Designing a minibinder against ClpS

The target is the ATP-dependent Clp protease adapter protein ClpS from Actinomycetes.

Target sequence: MAPTPLTKQRPSAQSAPGVSKHAQWSTVVWDDPVNTMAYVTQVFRRHFGYGLERASSLMLKVHNNGKAVVSTGPKERMEADVYAMHSYGLKATLEPVEST

Starting binder sequence: SDPARRAELRAEVERLHAELQREMRPLRRRYRRAERRLARTRSEEERARLEAEIARLKREMRAVDHGFPERIGADPELLRAYEEFMLTGEAFPQ

Folding the sequences together gives this model.
Amino acid sequence: MAPTPLTKQRPSAQSAPGVSKHAQWSTVVWDDPVNTMAYVTQVFRRHFGYGLERASSLMLKVHNNGKAVVSTGPKERMEADVYAMHSYGLKATLEPVEST
Amino acid sequence: SDPARRAELRAEVERLHAELQREMRPLRRRYRRAERRLARTRSEEERARLEAEIARLKREMRAVDHGFPERIGADPELLRAYEEFMLTGEAFPQ
């Protein structure tokens, strides 16, 4: 149901057989100047239910560092979050959480 | 909880938000158009022109965005009203 994440690397065999499947995934939001700081903050508050302080902190990481992990969890939930971010007009990708 | 006070704050928030959107909308439109053309161009000369335009538009959009909190100012009532407004569907771009 959720749209495929925007990770461009096209599924390739870089994840060779024998690598454990990831139990945790991340929704990563990327900086996009068309989206104001206030708008991004409110998307995080509305969609994730975050408080103002957390939503603002994540927005500032996106704004200042180019990207931020805004949610983590099972793959299917993160796929839904990425889809939702796209529906709000944000740039977002799905990334596996490495076990380090 | 003065209804007249809340109505005044809401009206001011809506006006400030509309001003922000009026300034941002043409910049967003130009930015997206330049991005689309950049993705399709095969001309090094056109690529250079588009990259410069995109960089300028980013700076302009940032300036509008960063200047907006100053319009709200230090008024905590107005800031709170704006935050409440932003949680409604009316504040989200269509």

All structures and outcomes here are computed, and none is measured in a lab.

1. The design with leucine in place of Met61 and arginine in place of Glu83 is predicted to be affinity-enhancing. Leu61, in binder helix 2, rests on the target's Pro33 and Val34 as methionine does. In helix 3, Glu83 only grazes target Gln42 and Arg45, whereas Arg83 lies against Leu52. This design alone cannot apportion the credit, and both mutations pass into the new parent.

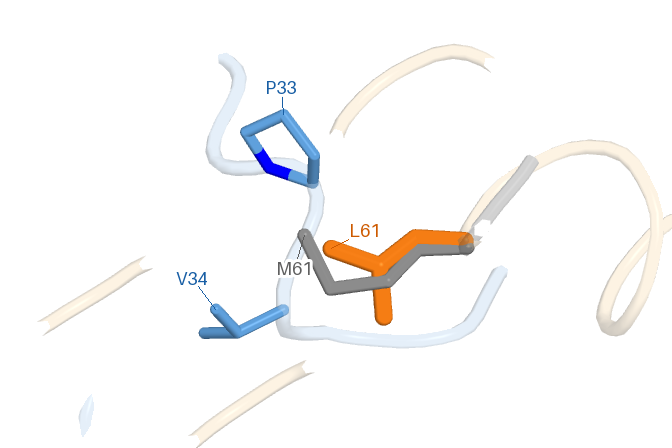
Leucine in place of Met61 beside target Pro33 and Val34, with the old side chain gray, the new one orange and target residues blue. The close-ups each come from a single predicted structure, whose polar contacts are dashed; a bond that most other predictions lack is treated as absent in the text.

2. With phenylalanine in place of Met24, modelled recognition of the target is poorer. This helix 1 position keeps its contact with target Thr36 and adds Val34, but the binder's Leu61 loses Val34. The rigid ring may compete for space that methionine leaves free.

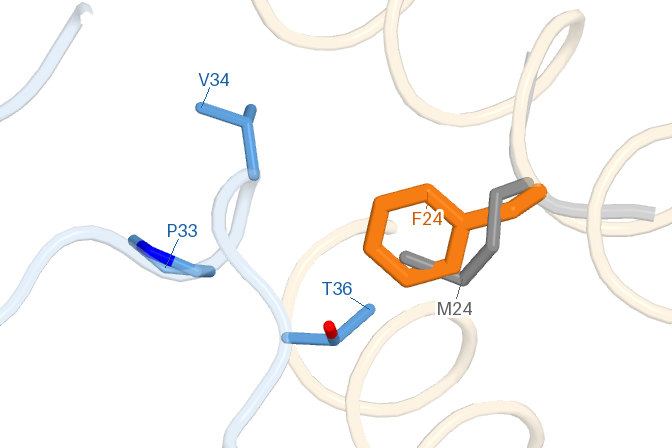
Phenylalanine in place of Met24, with target Pro33, Val34 and Thr36.

3. Asparagine in place of Asp65 and leucine in place of Phe92 are expected to give much weaker binding than the parent. Asp65 in helix 2 touches target Thr36 and Met37 and hydrogen-bonds to the Met37 backbone, while the loop residue Phe92 lies against target Gln42, Val43, Arg46 and Tyr88. The mutant cannot be placed reliably, so either the lost charge or the lost ring could be responsible.

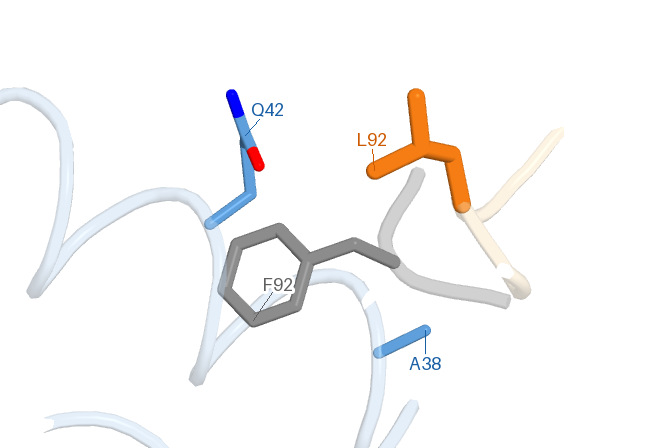
Leucine in place of Phe92, with target Ala38 and Gln42 and the parent overlaid on the new pose.

4. Introduced into the parent, methionine in place of Leu61 produces a large loss in predicted binding. Both side chains touch target Pro33 and Val34, so the contacts don't explain it. Because Arg83 stays, the reversal shows that leucine matters in this background, perhaps by fitting with less flexibility.

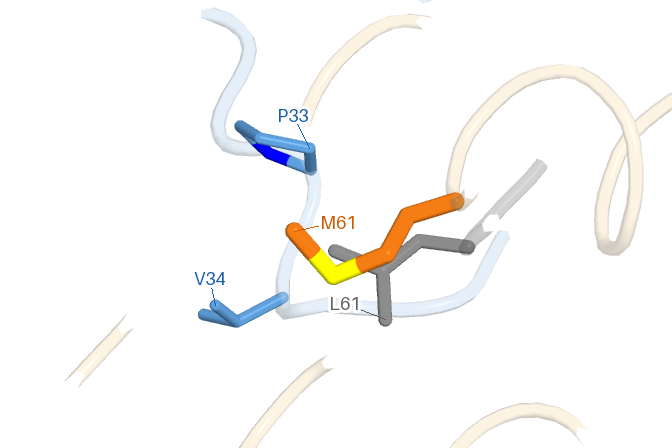
Methionine in place of Leu61, with target Pro33 and Val34.

5. For alanine in place of Asp65 and histidine in place of Leu87, the computed call is far worse. Alanine cannot make aspartate's hydrogen bond to target Met37, and histidine puts a polar ring where helix 3 meets target Arg45. No dependable pose emerges, and the two effects cannot be separated.

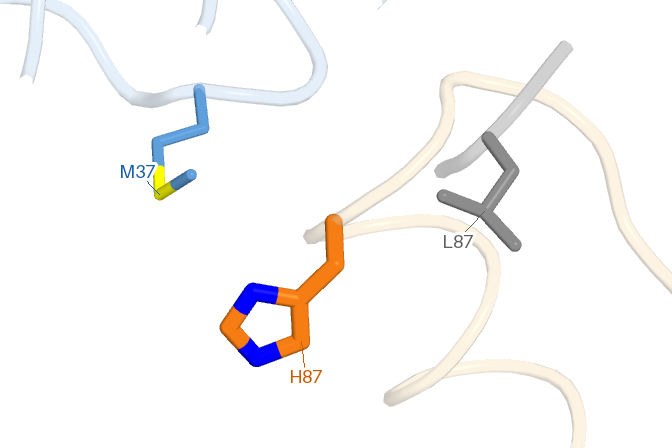
Histidine in place of Leu87, with target Met37 and the parent overlaid on the new pose.

6. Glutamate in place of Asp65 is predicted to enhance affinity. It keeps the contacts with target Thr36 and Met37, including the backbone hydrogen bond, but the binder shifts. Its His17 now meets target Thr36, its Phe85 meets Ala38, and its Met86 forms a backbone-to-backbone hydrogen bond with Ala38. In exchange, Leu61 leaves target Val34, and Met86 and Phe92 leave target Gln42. The extra methylene may let the binder settle better around the same anchor. This design becomes the parent.

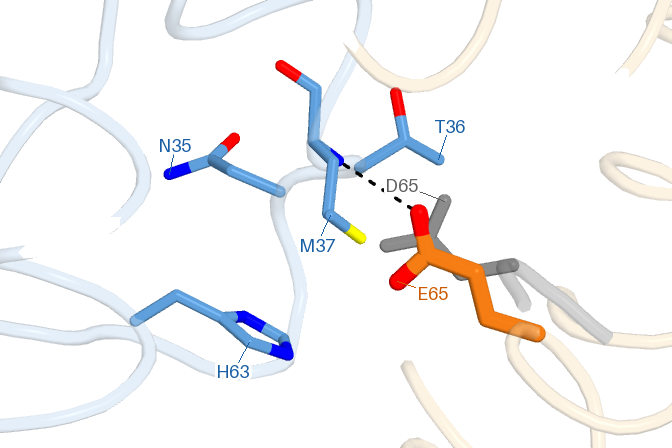
Glutamate in place of Asp65, with target Asn35, Thr36, Met37 and His63.

7. With aspartate in place of Tyr31, predicted recognition is far poorer. The parent's helix 1 tyrosine covers target Pro33 and Val34, while the mutant finds no convincing position. A short, charged side chain is probably a poor partner for that nonpolar patch.

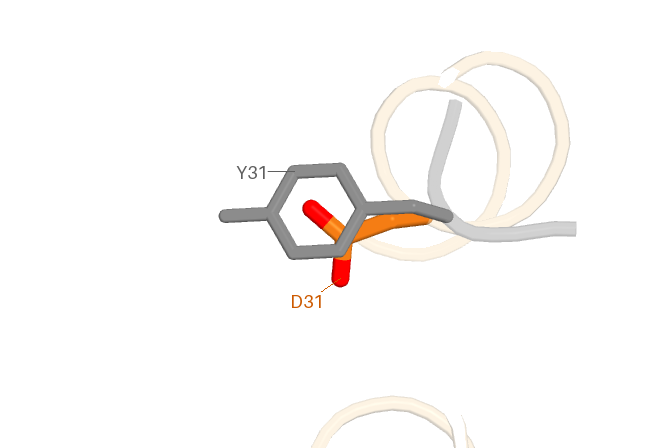
Aspartate in place of Tyr31, with the parent overlaid on the new pose and no target residue close enough to draw.

8. The design with proline in place of Arg62 is expected to bind more weakly than the parent. Arg62 forms a salt bridge with target Asp31 and leans on His63. Proline touches target Pro33 instead, and the binder's Lys58 loses its own contact there. The missing charge is a likely cause, and proline may also strain helix 2.

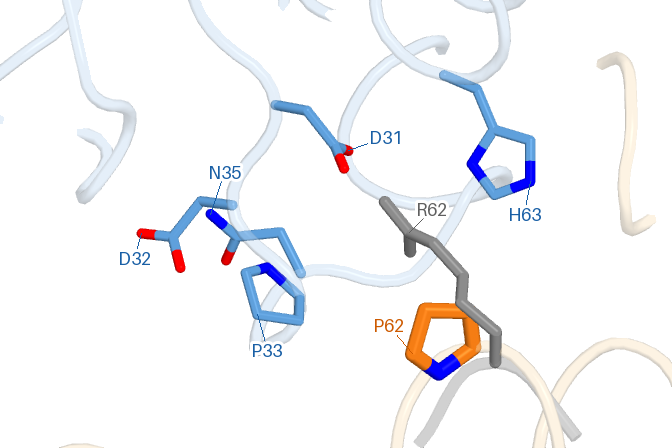
Proline in place of Arg62, with target Asp31, Pro33 and His63.

9. Adding phenylalanine in place of His17 and serine in place of Gly89 produces a large loss in modelled binding. In the parent, His17 in helix 1 touches target Thr36, and Gly89 in the loop after helix 3 makes a backbone hydrogen bond to target Gln42. Extra bulk could disturb either site, but the mutant's pose is too uncertain to tell.

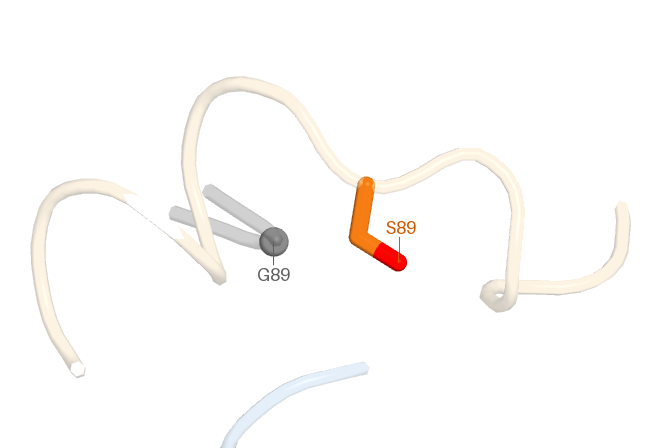
Serine in place of Gly89, with the parent overlaid on the new pose and no target residue close enough to draw.

10. For glutamate in place of Gly89, the prediction is far worse. The hydrogen bond to target Gln42 gives way to a contact with Arg46, and the binder moves. Its Phe92 gains target Tyr39 and Gln42, but its His17 and Met24 leave target Thr36, and its His66 loses a hydrogen bond to target His63. Glycine may permit a loop shape that the parent's pose depends on.

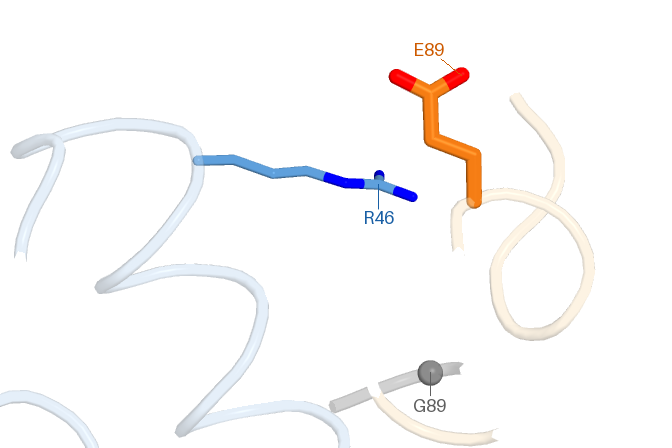
Glutamate in place of Gly89, with target Arg46 and the parent overlaid on the new pose.

11. The design with phenylalanine in place of Met24 and alanine in place of Glu70 is predicted to lower affinity sharply. Met24 touches target Thr36 in the parent, whereas Glu70 in helix 2 has no consistent target partner. The mutant has no trustworthy pose. Phe24 is already unfavorable in design 2, but the parent has since changed, so the larger drop cannot be assigned to Ala70.

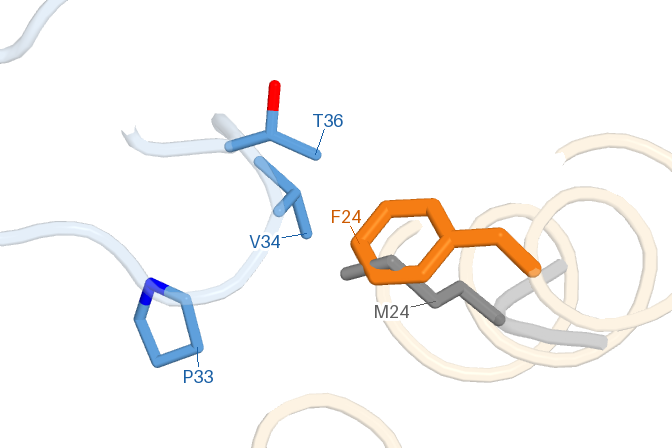
Phenylalanine in place of Met24, with target Pro33, Val34 and Thr36.

12. With threonine in place of Arg62 and tyrosine in place of Phe85, computed recognition is much poorer. Threonine loses the salt bridge to target Asp31 and only brushes Pro33 and His63, while Tyr85 in helix 3 keeps the contact with target Ala38. The lost bridge is the more obvious suspect, though the added tyrosine hydroxyl could contribute.

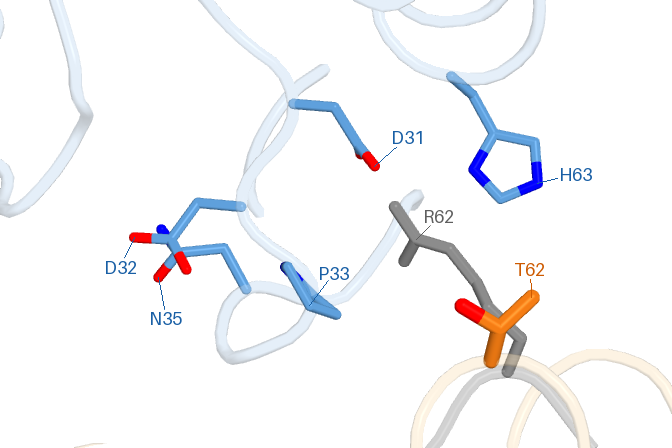
Threonine in place of Arg62, with target Asp31, Pro33 and His63.

13. Phenylalanine in place of Met86 and aspartate in place of Glu90 are expected to weaken binding greatly. Position 86 trades its backbone hydrogen bond with target Ala38 for one to Gln42, though it still touches Ala38. In the binder's loop, Asp90 loses glutamate's salt bridge to target Arg45 and scarcely reaches Arg46. The pose shifts, separating binder His17 from target Thr36 and binder His66 from target His63. Either mutation could drive this.

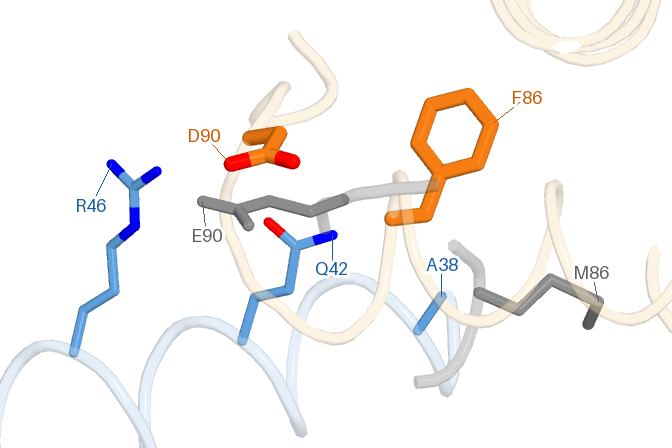
Phenylalanine in place of Met86 and aspartate in place of Glu90, with target Ala38, Gln42 and Arg46 and the parent overlaid on the new pose.

14. Introduced together, leucine in place of Tyr31 and tyrosine in place of Glu35 produce a large loss in predicted binding. Helix 1 gives up both the ring over target Pro33 and Val34 and the carboxylate that pairs with target Lys91. Either loss may matter, and no reliable pose distinguishes them.

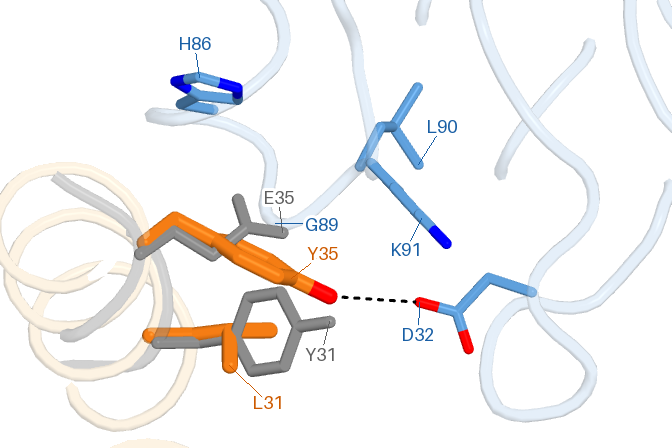
Leucine in place of Tyr31 and tyrosine in place of Glu35, with target Asp32, His86 and Lys91 and the parent overlaid on the new pose.

15. For glutamine in place of Glu65, the computed verdict is far worse. Glutamine keeps target Thr36 and the hydrogen bond to the Met37 backbone but no longer nestles against Met37, and binder Glu90 stops resting on target Arg45. The two side chains are similar in size, which points to charge. Target Met37 begins a helix, where exposed backbone NH groups generally favor a carboxylate.

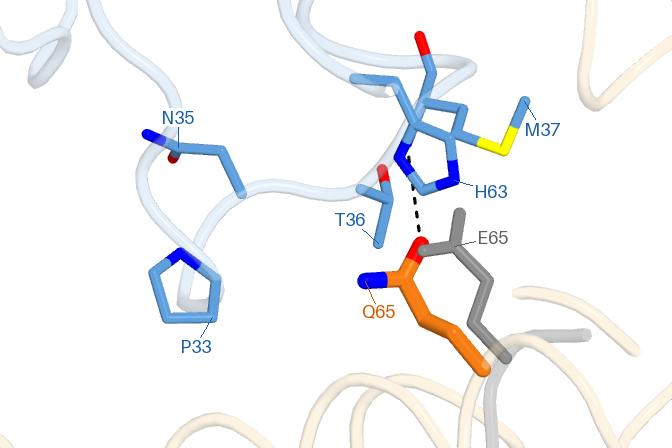
Glutamine in place of Glu65, with target Thr36, Met37 and His63.

16. Alanine in place of Arg62 is predicted to be strongly affinity-lowering. It holds neither Asp31 nor His63 of the target. A new hydrogen bond from binder His17 to target Thr36 and a contact from binder Thr88 to target Leu52 do not compensate. This supports a role for arginine's charge and reach, though it is unclear why proline costs less in design 8.

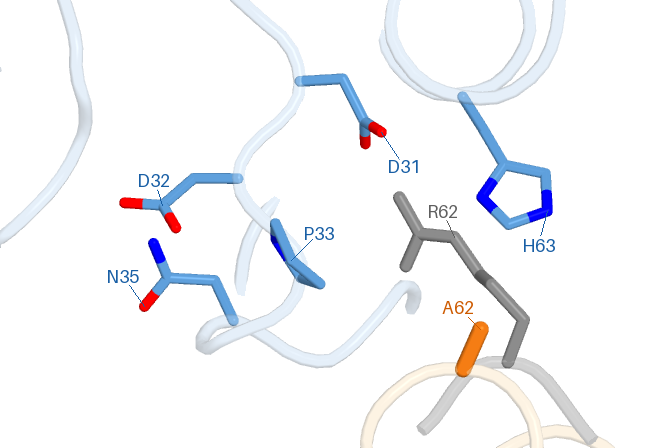
Alanine in place of Arg62, with target Asp31, Pro33 and His63.

17. With phenylalanine in place of Tyr31 and aspartate in place of Glu90, modelled recognition is about the same. Phe31 still covers target Pro33 and Val34, suggesting that the ring matters more than the hydroxyl. Asp90 loses the salt bridge to target Arg45, while binder His17 gains a hydrogen bond to target Thr36. That bridge appears dispensable, unless the two mutations offset each other. Neither is carried forward.

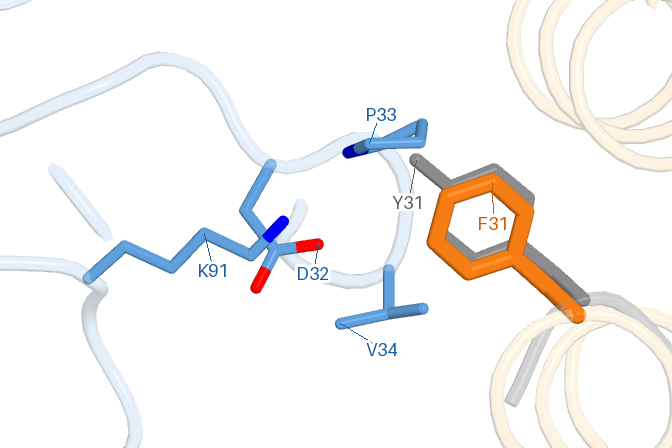
Phenylalanine in place of Tyr31, with target Asp32, Pro33, Val34 and Lys91.

The best design overall is design 6, predicted to bind far better than the start. It carries leucine in place of Met61, glutamate in place of Asp65 and arginine in place of Glu83, and its interface is modelled with confidence.

Final binder sequence: SDPARRAELRAEVERLHAELQREMRPLRRRYRRAERRLARTRSEEERARLEAEIARLKRELRAVEHGFPERIGADPELLRAYREFMLTGEAFPQ

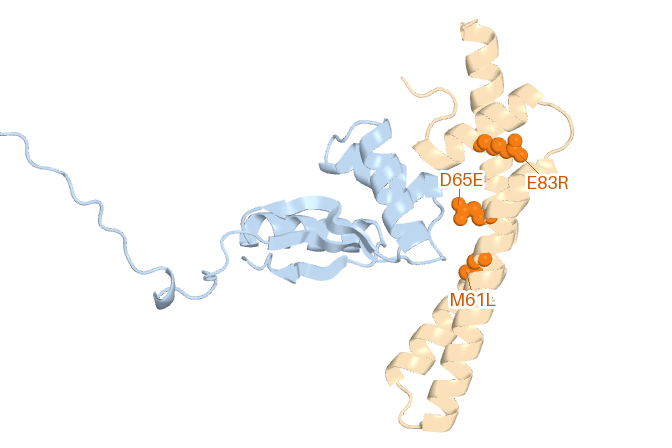
The final complex, with the target pale blue, the binder pale orange and the side chains that differ from the start as orange spheres.

Against ClpS, the predictions favor a binder that grips the stretch from target Asp31 to Ala38. On binder helix 2, that means glutamate at 65 for the target's Met37 backbone, arginine at 62 for its Asp31 and His63, and leucine at 61 against its Pro33. On helix 1, they favor an aromatic ring at 31 over target Pro33 and Val34, and methionine over phenylalanine at 24 beside target Thr36. Glycine is preferred at binder position 89, near target Gln42. The binder's Glu35, Phe85 and Met86 also contact the target, but they, like Arg83, are never tested alone.

The predictions argue against neutralizing binder position 65, removing the arginine at 62, putting a small acid at 31, or giving 89 a side chain. They also suggest caution about chasing new contacts, since several designs gain one, lose others and fare worse.